# Editing a minibinder against a DUF4937 protein

A tryptophan sits on a beta strand of our target, right where the binder's chain comes alongside. The target is a DUF4937 domain-containing protein from Pontibacillus, and the binder is an 88-residue minibinder. Every structure and every change in binding we discuss is computed rather than measured.

Here is the target: MILKRIKCHVPVNLKESFQEAQTYWSDLSEMDGFSGQFGGWDSSDLETAYIFSFWEDLSSYQKFMRNMHDRFVQNNGQERTYDGIWVTLYHRESPLVIPPFAQLETCSISHKSDLESRYVFSSINNKSHTISLAFDTTPISGEVSIQLEKSWNVERL

And here is the starting binder: MKEEIEKLYEKLEEAYLEYAKESPEDDEITEPEGPEGLELIIKFLEKLLKEKGVTKTPEEIEQILKDNGVSGYISLESFEKVYKKLIS

Computed backbone of the complex, before any changes:
Amino acid sequence: MILKRIKCHVPVNLKESFQEAQTYWSDLSEMDGFSGQFGGWDSSDLETAYIFSFWEDLSSYQKFMRNMHDRFVQNNGQERTYDGIWVTLYHRESPLVIPPFAQLETCSISHKSDLESRYVFSSINNKSHTISLAFDTTPISGEVSIQLEKSWNVERL
Amino acid sequence: MKEEIEKLYEKLEEAYLEYAKESPEDDEITEPEGPEGLELIIKFLEKLLKEKGVTKTPEEIEQILKDNGVSGYISLESFEKVYKKLIS
Repeated sequence: MILKRIKCHVPVNLKESFQEAQTYWSDLSEMDGFSGQFGGWDSSDLETAYIFSFWEDLSSYQKFMRNMHDRFVQNNGQERTYDGIWVTLYHRESPLVIPPFAQLETCSISHKSDLESRYVFSSINNKSHTISLAFDTTPISGEVSIQLEKSWNVERL
Repeated sequence: MKEEIEKLYEKLEEAYLEYAKESPEDDEITEPEGPEGLELIIKFLEKLLKEKGVTKTPEEIEQILKDNGVSGYISLESFEKVYKKLIS
């Protein structure tokens, strides 16, 4: 399973536009190998957005980026709604069973691999680098806590 | 000719992966989709055009990319349109 973590810097005057543009990704639910997407705002930095996109494998992700991604971006104007974007790809051998996204309120991010009750992924470039996700927990010191935006949710149907 | 364009696009996909391997450890950027992505595409196309005997400046390449809606990542469809304009 591939996790695409997208981190965006969104100036305050662009937040409304970013919020609206992020609601236009629902057609992803029809893409081969797409497994879900959600995101929201960093609770400690309200100008930082995170999006997590899940794909069955690298091949299905690359097929989407090759054939369809420009269509989505051009149709929603997303690139005009931020002034910084950072993308990291992670891999996990086992697929995830995440609760229905509508039930989730927060997501905590950690780069520590020894935490219980977390979904852990390794960077595709450096397997010693990890990201772990936990939902609806109290964040540990040094973690990023994301307030999830339900309108950004895309389920696999 | 479409098969040739697809092979050229695969080389661009390899360049994305090479960029990812050279990313700083602290943020570990693996896929440049913003201004860095646009710069990578421009450099890739400039090198490719020189190999084909076509001279275009980075500024000319950037303008054609922007005219075709490319801001940071390029699809195969957009790559085909842009490449055909650059070699015509």

Binder residues 27 to 33 follow that strand, with I29 against the tryptophan, target W86. Other parts of the binder meet helical target residues M65, R66 and D70.

## E10->R

We begin with E10->R in the binder's first helix, where the glutamate only grazes target R66. With this edit, the complex is predicted to form more readily, and we keep R10.

The new arginine puts a positive charge near R66, so local chemistry does not explain the gain. It may come from elsewhere: binder L17 now meets target L58, and binder Y19 gains a backbone hydrogen bond to target N125.

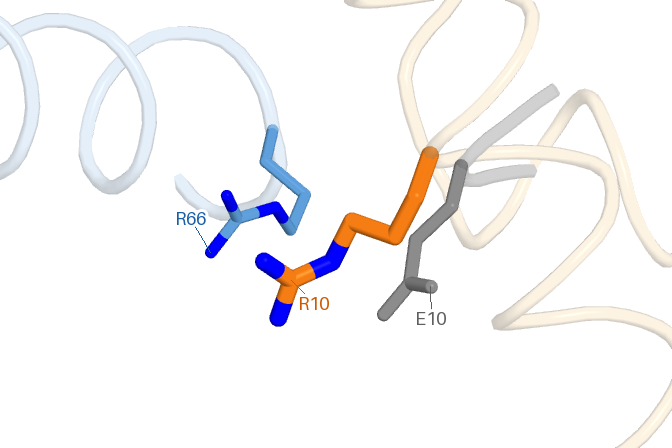
E10->R beside target R66, with the old side chain gray, the new one orange and the target's residues blue. Only one of the repeated predictions is pictured each time, with dashes for its possible hydrogen bonds; the discussion ignores those that don't recur across predictions.

## T30->N

T30->N changes a loop threonine that pairs backbones with target V87, rests on T88 and N125, and hydrogen-bonds to the L89 backbone. When it enters the best design so far, predicted binding improves greatly, and we keep N30.

Asparagine preserves those hydrogen bonds, lies against T88 and L89, and adds a bond to target S123. Its longer polar reach may suit this spot, although neighboring binder E28 also changes partners.

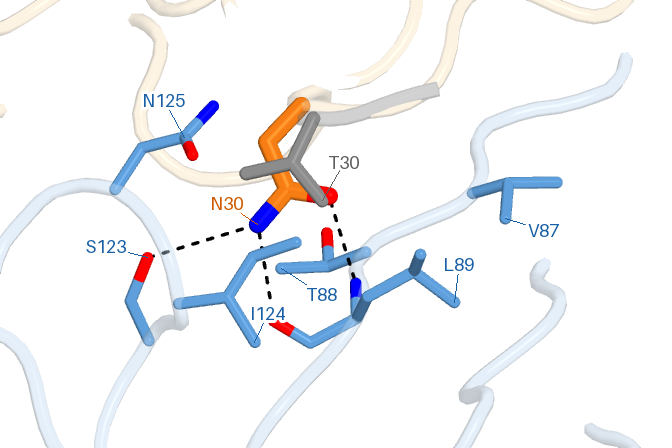
T30->N among target V87, T88, L89 and S123.

## E31->K

Next door, E31->K replaces a glutamate that hydrogen-bonds to target Y61, touches Y61, V87 and L89, and pairs backbones with V87. Following this edit, the binder is expected to bind far more weakly, so E31 stays.

Lysine holds on to V87 alone. Losing Y61 probably hurts, and a positive charge near target K4 may add to the cost.

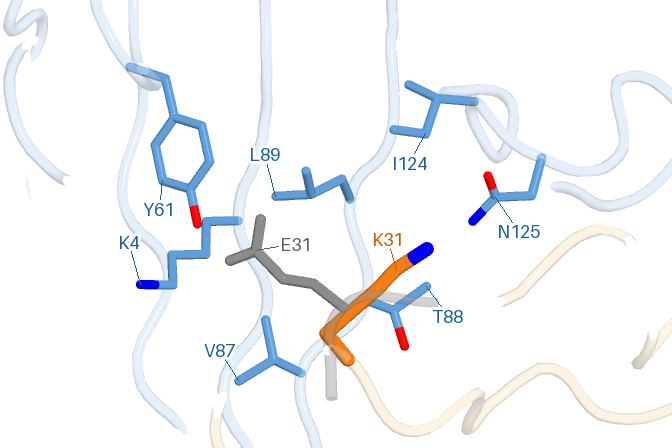
E31->K with target K4, Y61, V87 and L89.

## N30->L

N30->L swaps the asparagine bonded to target V87, L89 and S123 for a nonpolar residue of similar size. If the binder undergoes this edit, the modelled complex forms far less readily. We retain N30.

No reliable bound arrangement emerges, so we cannot read new contacts. A plausible cause is that leucine's side chain cannot hydrogen-bond, as both threonine and asparagine can.

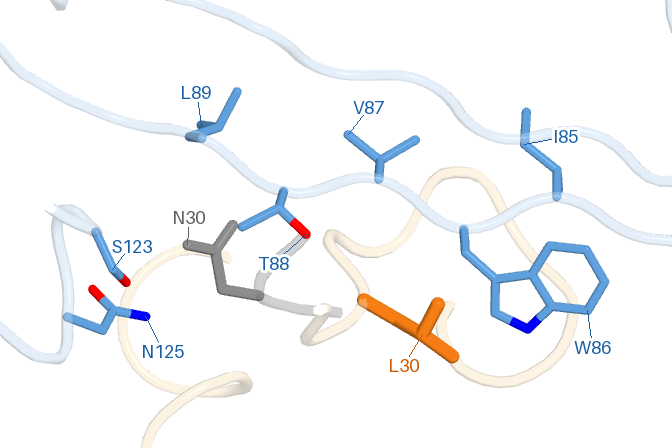
N30->L laid onto the earlier design's pose, with target V87, T88, L89 and S123.

## E31->I

E31->I puts a branched hydrocarbon in place of the glutamate that reaches target Y61. When we introduce it, predicted binding declines, and the edit is dropped.

Isoleucine keeps the V87 backbone pairing and still touches V87 and L89. Y61 is left out, which suggests that nonpolar contact cannot replace that hydrogen bond.

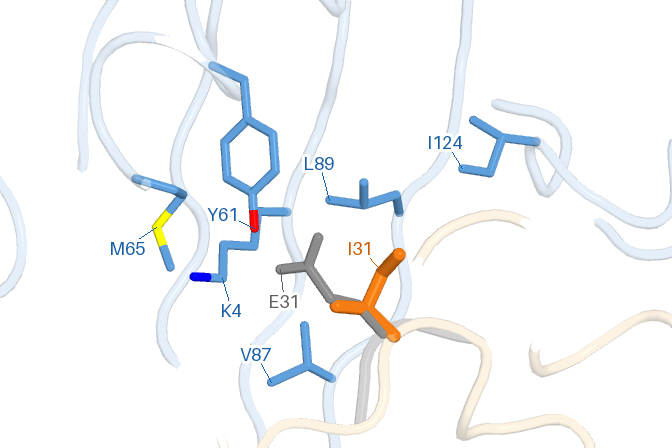
E31->I near target Y61, V87 and L89.

## L17->E

Back in the first helix, L17->E replaces a leucine that leans on target L58 and makes a backbone hydrogen bond to N125. Following the edit, this design is predicted to bind more weakly, so L17 remains.

Glutamate gives up those contacts and merely brushes target Q62. A charged group is probably a poor partner for the greasy L58.

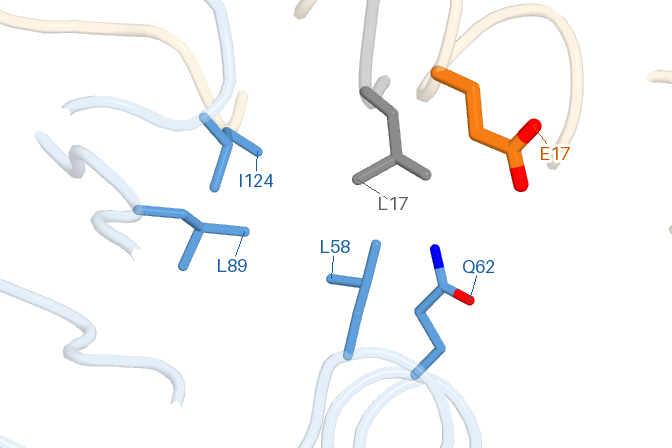
L17->E with target L58, Q62, L89 and I124.

## Y73->F

Y73->F removes the hydroxyl from a binder loop tyrosine lying against target M65. With this edit, the complex is expected to form less readily. We stay with Y73.

The ring still meets M65, so the local contacts leave the decline unexplained. Farther off, binder D27 loses target H129, and binder E28 loses target R5 and K7.

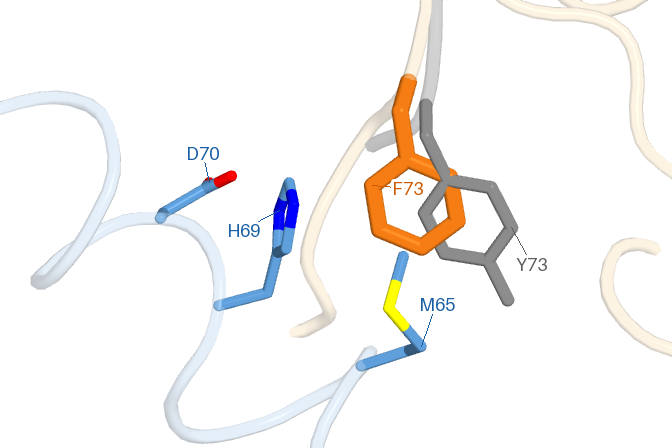
Y73->F beside target M65, H69 and D70.

## E31->N

E31->N offers a shorter, neutral side chain where glutamate contacts target Y61, V87 and L89. When it goes into the best design so far, computed binding improves. N31 joins R10 and N30.

Asparagine keeps the Y61 hydrogen bond and the L89 contact while letting go of V87. We can infer that Y61 wants a polar partner, which need not be charged. Binder E25 also gains a salt bridge to target K7, which may contribute.

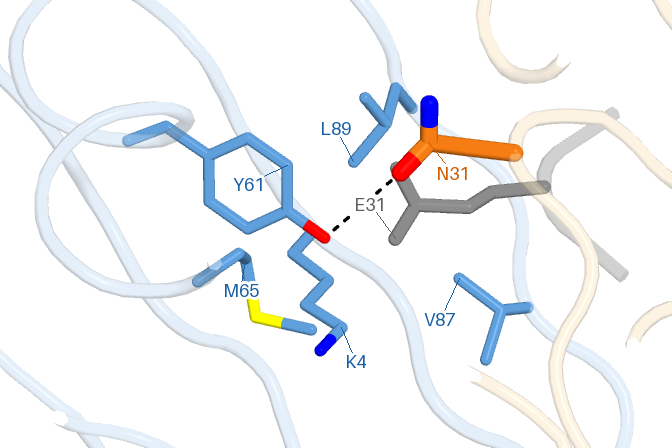
E31->N among target K4, Y61, V87 and L89.

## E28->A

E28->A trims a binder strand glutamate that now hydrogen-bonds to target S123 and H129, with a backbone bond to T88. Following this edit, modelled binding is weaker, so we keep E28.

Alanine only skims T88 and H129. A methyl group has neither reach nor polarity, which likely accounts for the loss.

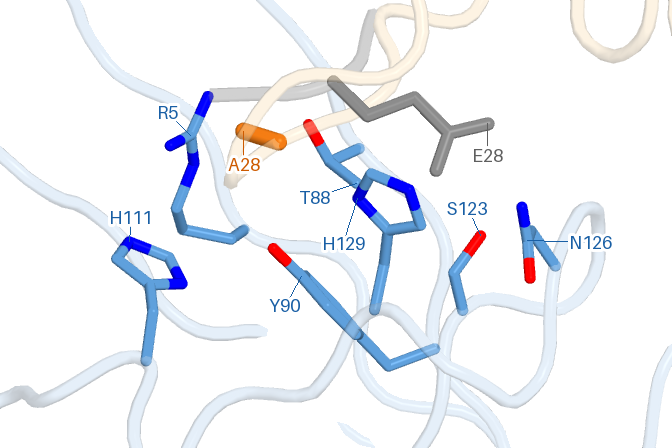
E28->A with target T88, S123 and H129.

## N31->M

N31->M exchanges the amide touching target Y61 and L89 for a flexible, nonpolar chain. If we make this edit, the complex is predicted to form less readily, and N31 stays.

Methionine restores the backbone pairing with target V87 and contacts V87 and L89. Like lysine and isoleucine, though, it makes no hydrogen bond to Y61, again the likely deficit.

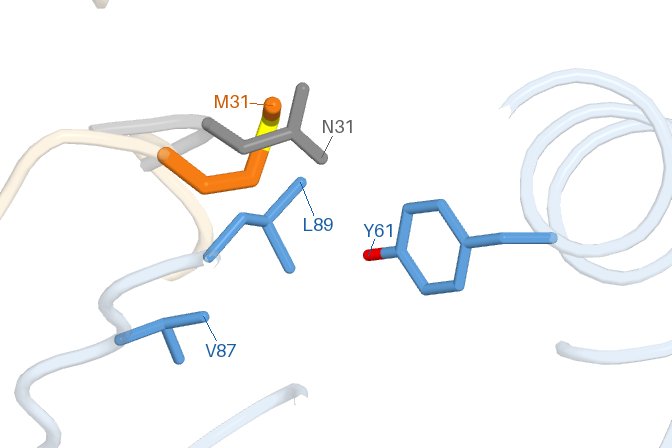
N31->M beside target Y61, V87 and L89.

## Y73->K

Y73->K trades the ring resting on target M65 for a charged chain. When it is introduced, predicted binding declines sharply, and we set it aside.

This design cannot be placed on the target with confidence. Perhaps M65 needs a broad aromatic face, which fits the milder loss with phenylalanine.

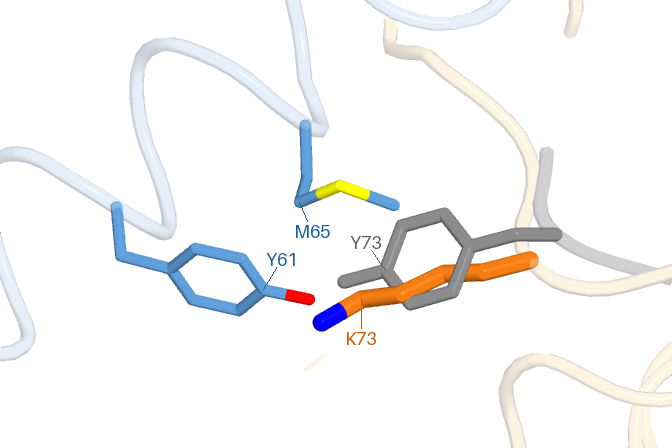
Y73->K near target Y61 and M65.

## L17->M

L17->M gives us a longer, unbranched residue where leucine contacts target L58 and N125. Following the edit, the binder is expected to bind far more weakly. Leucine stays.

Methionine settles against target L89 and I124 instead, while binder E28 and N30 lose contacts with target T88. Like glutamate, it abandons L58, and it may also disturb the segment running along the target's strand.

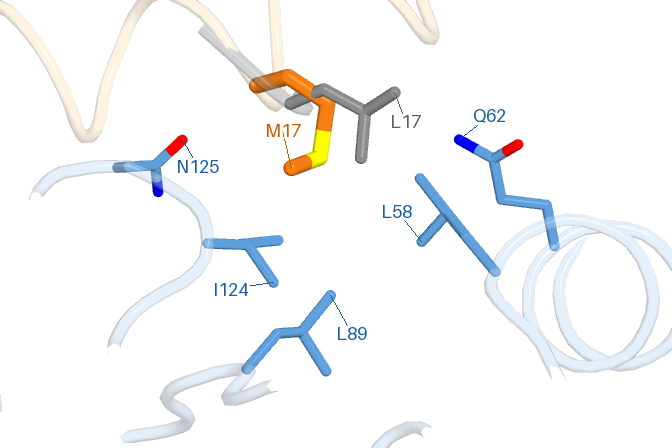
L17->M among target L58, L89, I124 and N125.

## L76->I

In the binder's fourth helix, L76->I moves the branch of a residue that lies against target R66 and pairs backbones with it. With this edit, the modelled complex forms about as readily, so L76 is retained.

Isoleucine makes the same contacts, presumably because the backbone bond and the bulk are both preserved.

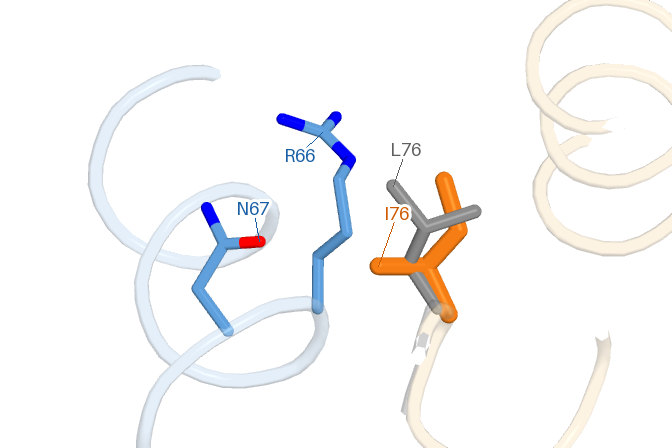
L76->I beside target R66 and N67.

## E28->D

E28->D shortens the glutamate bonded to target T88, S123 and H129 by one carbon. When it enters the best design so far, predicted binding falls steeply, and we keep E28.

Aspartate loses those bonds and forms a salt bridge with target R5. Together with alanine, this suggests that reach matters here and charge alone is insufficient.

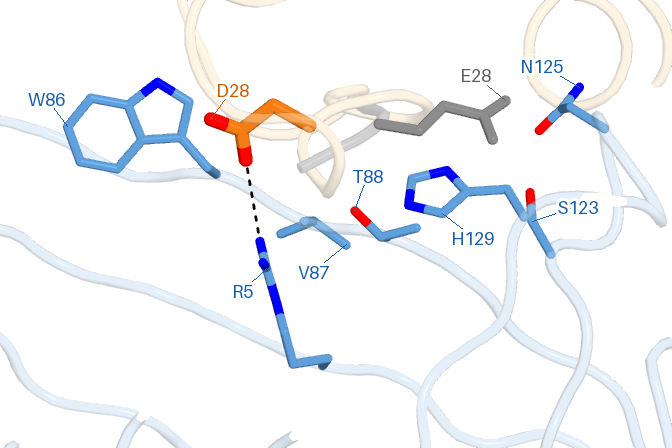
E28->D with target R5, T88, S123 and H129.

## E18->A

E18->A removes a charge from the binder's first helix, where glutamate hardly reaches target N125. Following the edit, the design is predicted to bind about as strongly as before, and E18 stays.

Alanine is just as marginal a neighbor to N125, so this side chain probably contributes little.

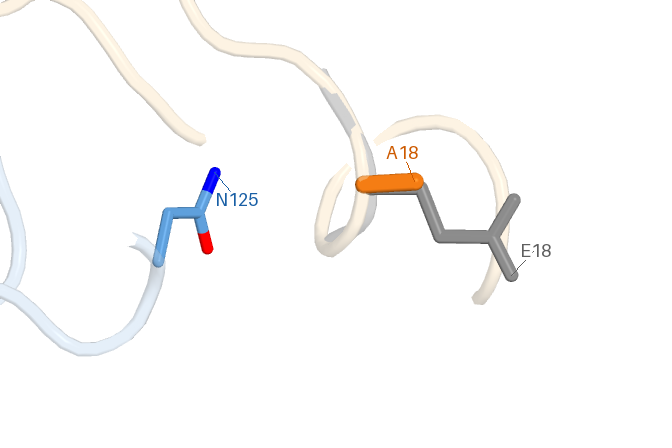
E18->A near target N125.

## E10->R, T30->N and E31->N together

The best design overall carries these three edits. Its predicted binding is far better than the starting binder's, and its interface is modelled with confidence.

Here is its sequence: MKEEIEKLYRKLEEAYLEYAKESPEDDEINNPEGPEGLELIIKFLEKLLKEKGVTKTPEEIEQILKDNGVSGYISLESFEKVYKKLIS

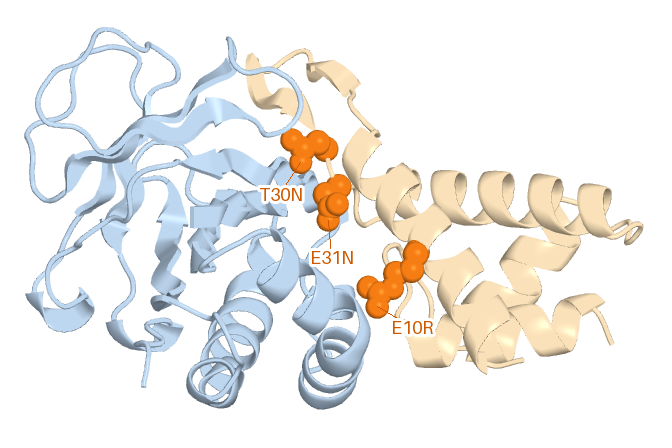
The whole final complex, target pale blue and binder pale orange, with the side chains from E10->R, T30->N and E31->N as orange spheres.

So what does this target want? Along its strand, the predictions favor polar side chains of particular lengths: glutamate at binder position 28 to reach target S123 and H129, asparagine at 30 for the L89 backbone, and asparagine at 31 for Y61.

Around that stretch, they favor leucine at binder position 17 against target L58, tyrosine at 73 against M65, and, for unclear reasons, arginine at 10. Binder I29 on target W86 and the salt bridges from binder E13, D27 and E33 persist, though no edit tests them. Positions 18 and 76 tolerate the replacements tried.

The predictions argue against shortening 28, nonpolar residues at 30 or 31, lysine at 31 or 73, and glutamate at 17. Even conservative swaps at 17, 28 and 73 are predicted to cost binding.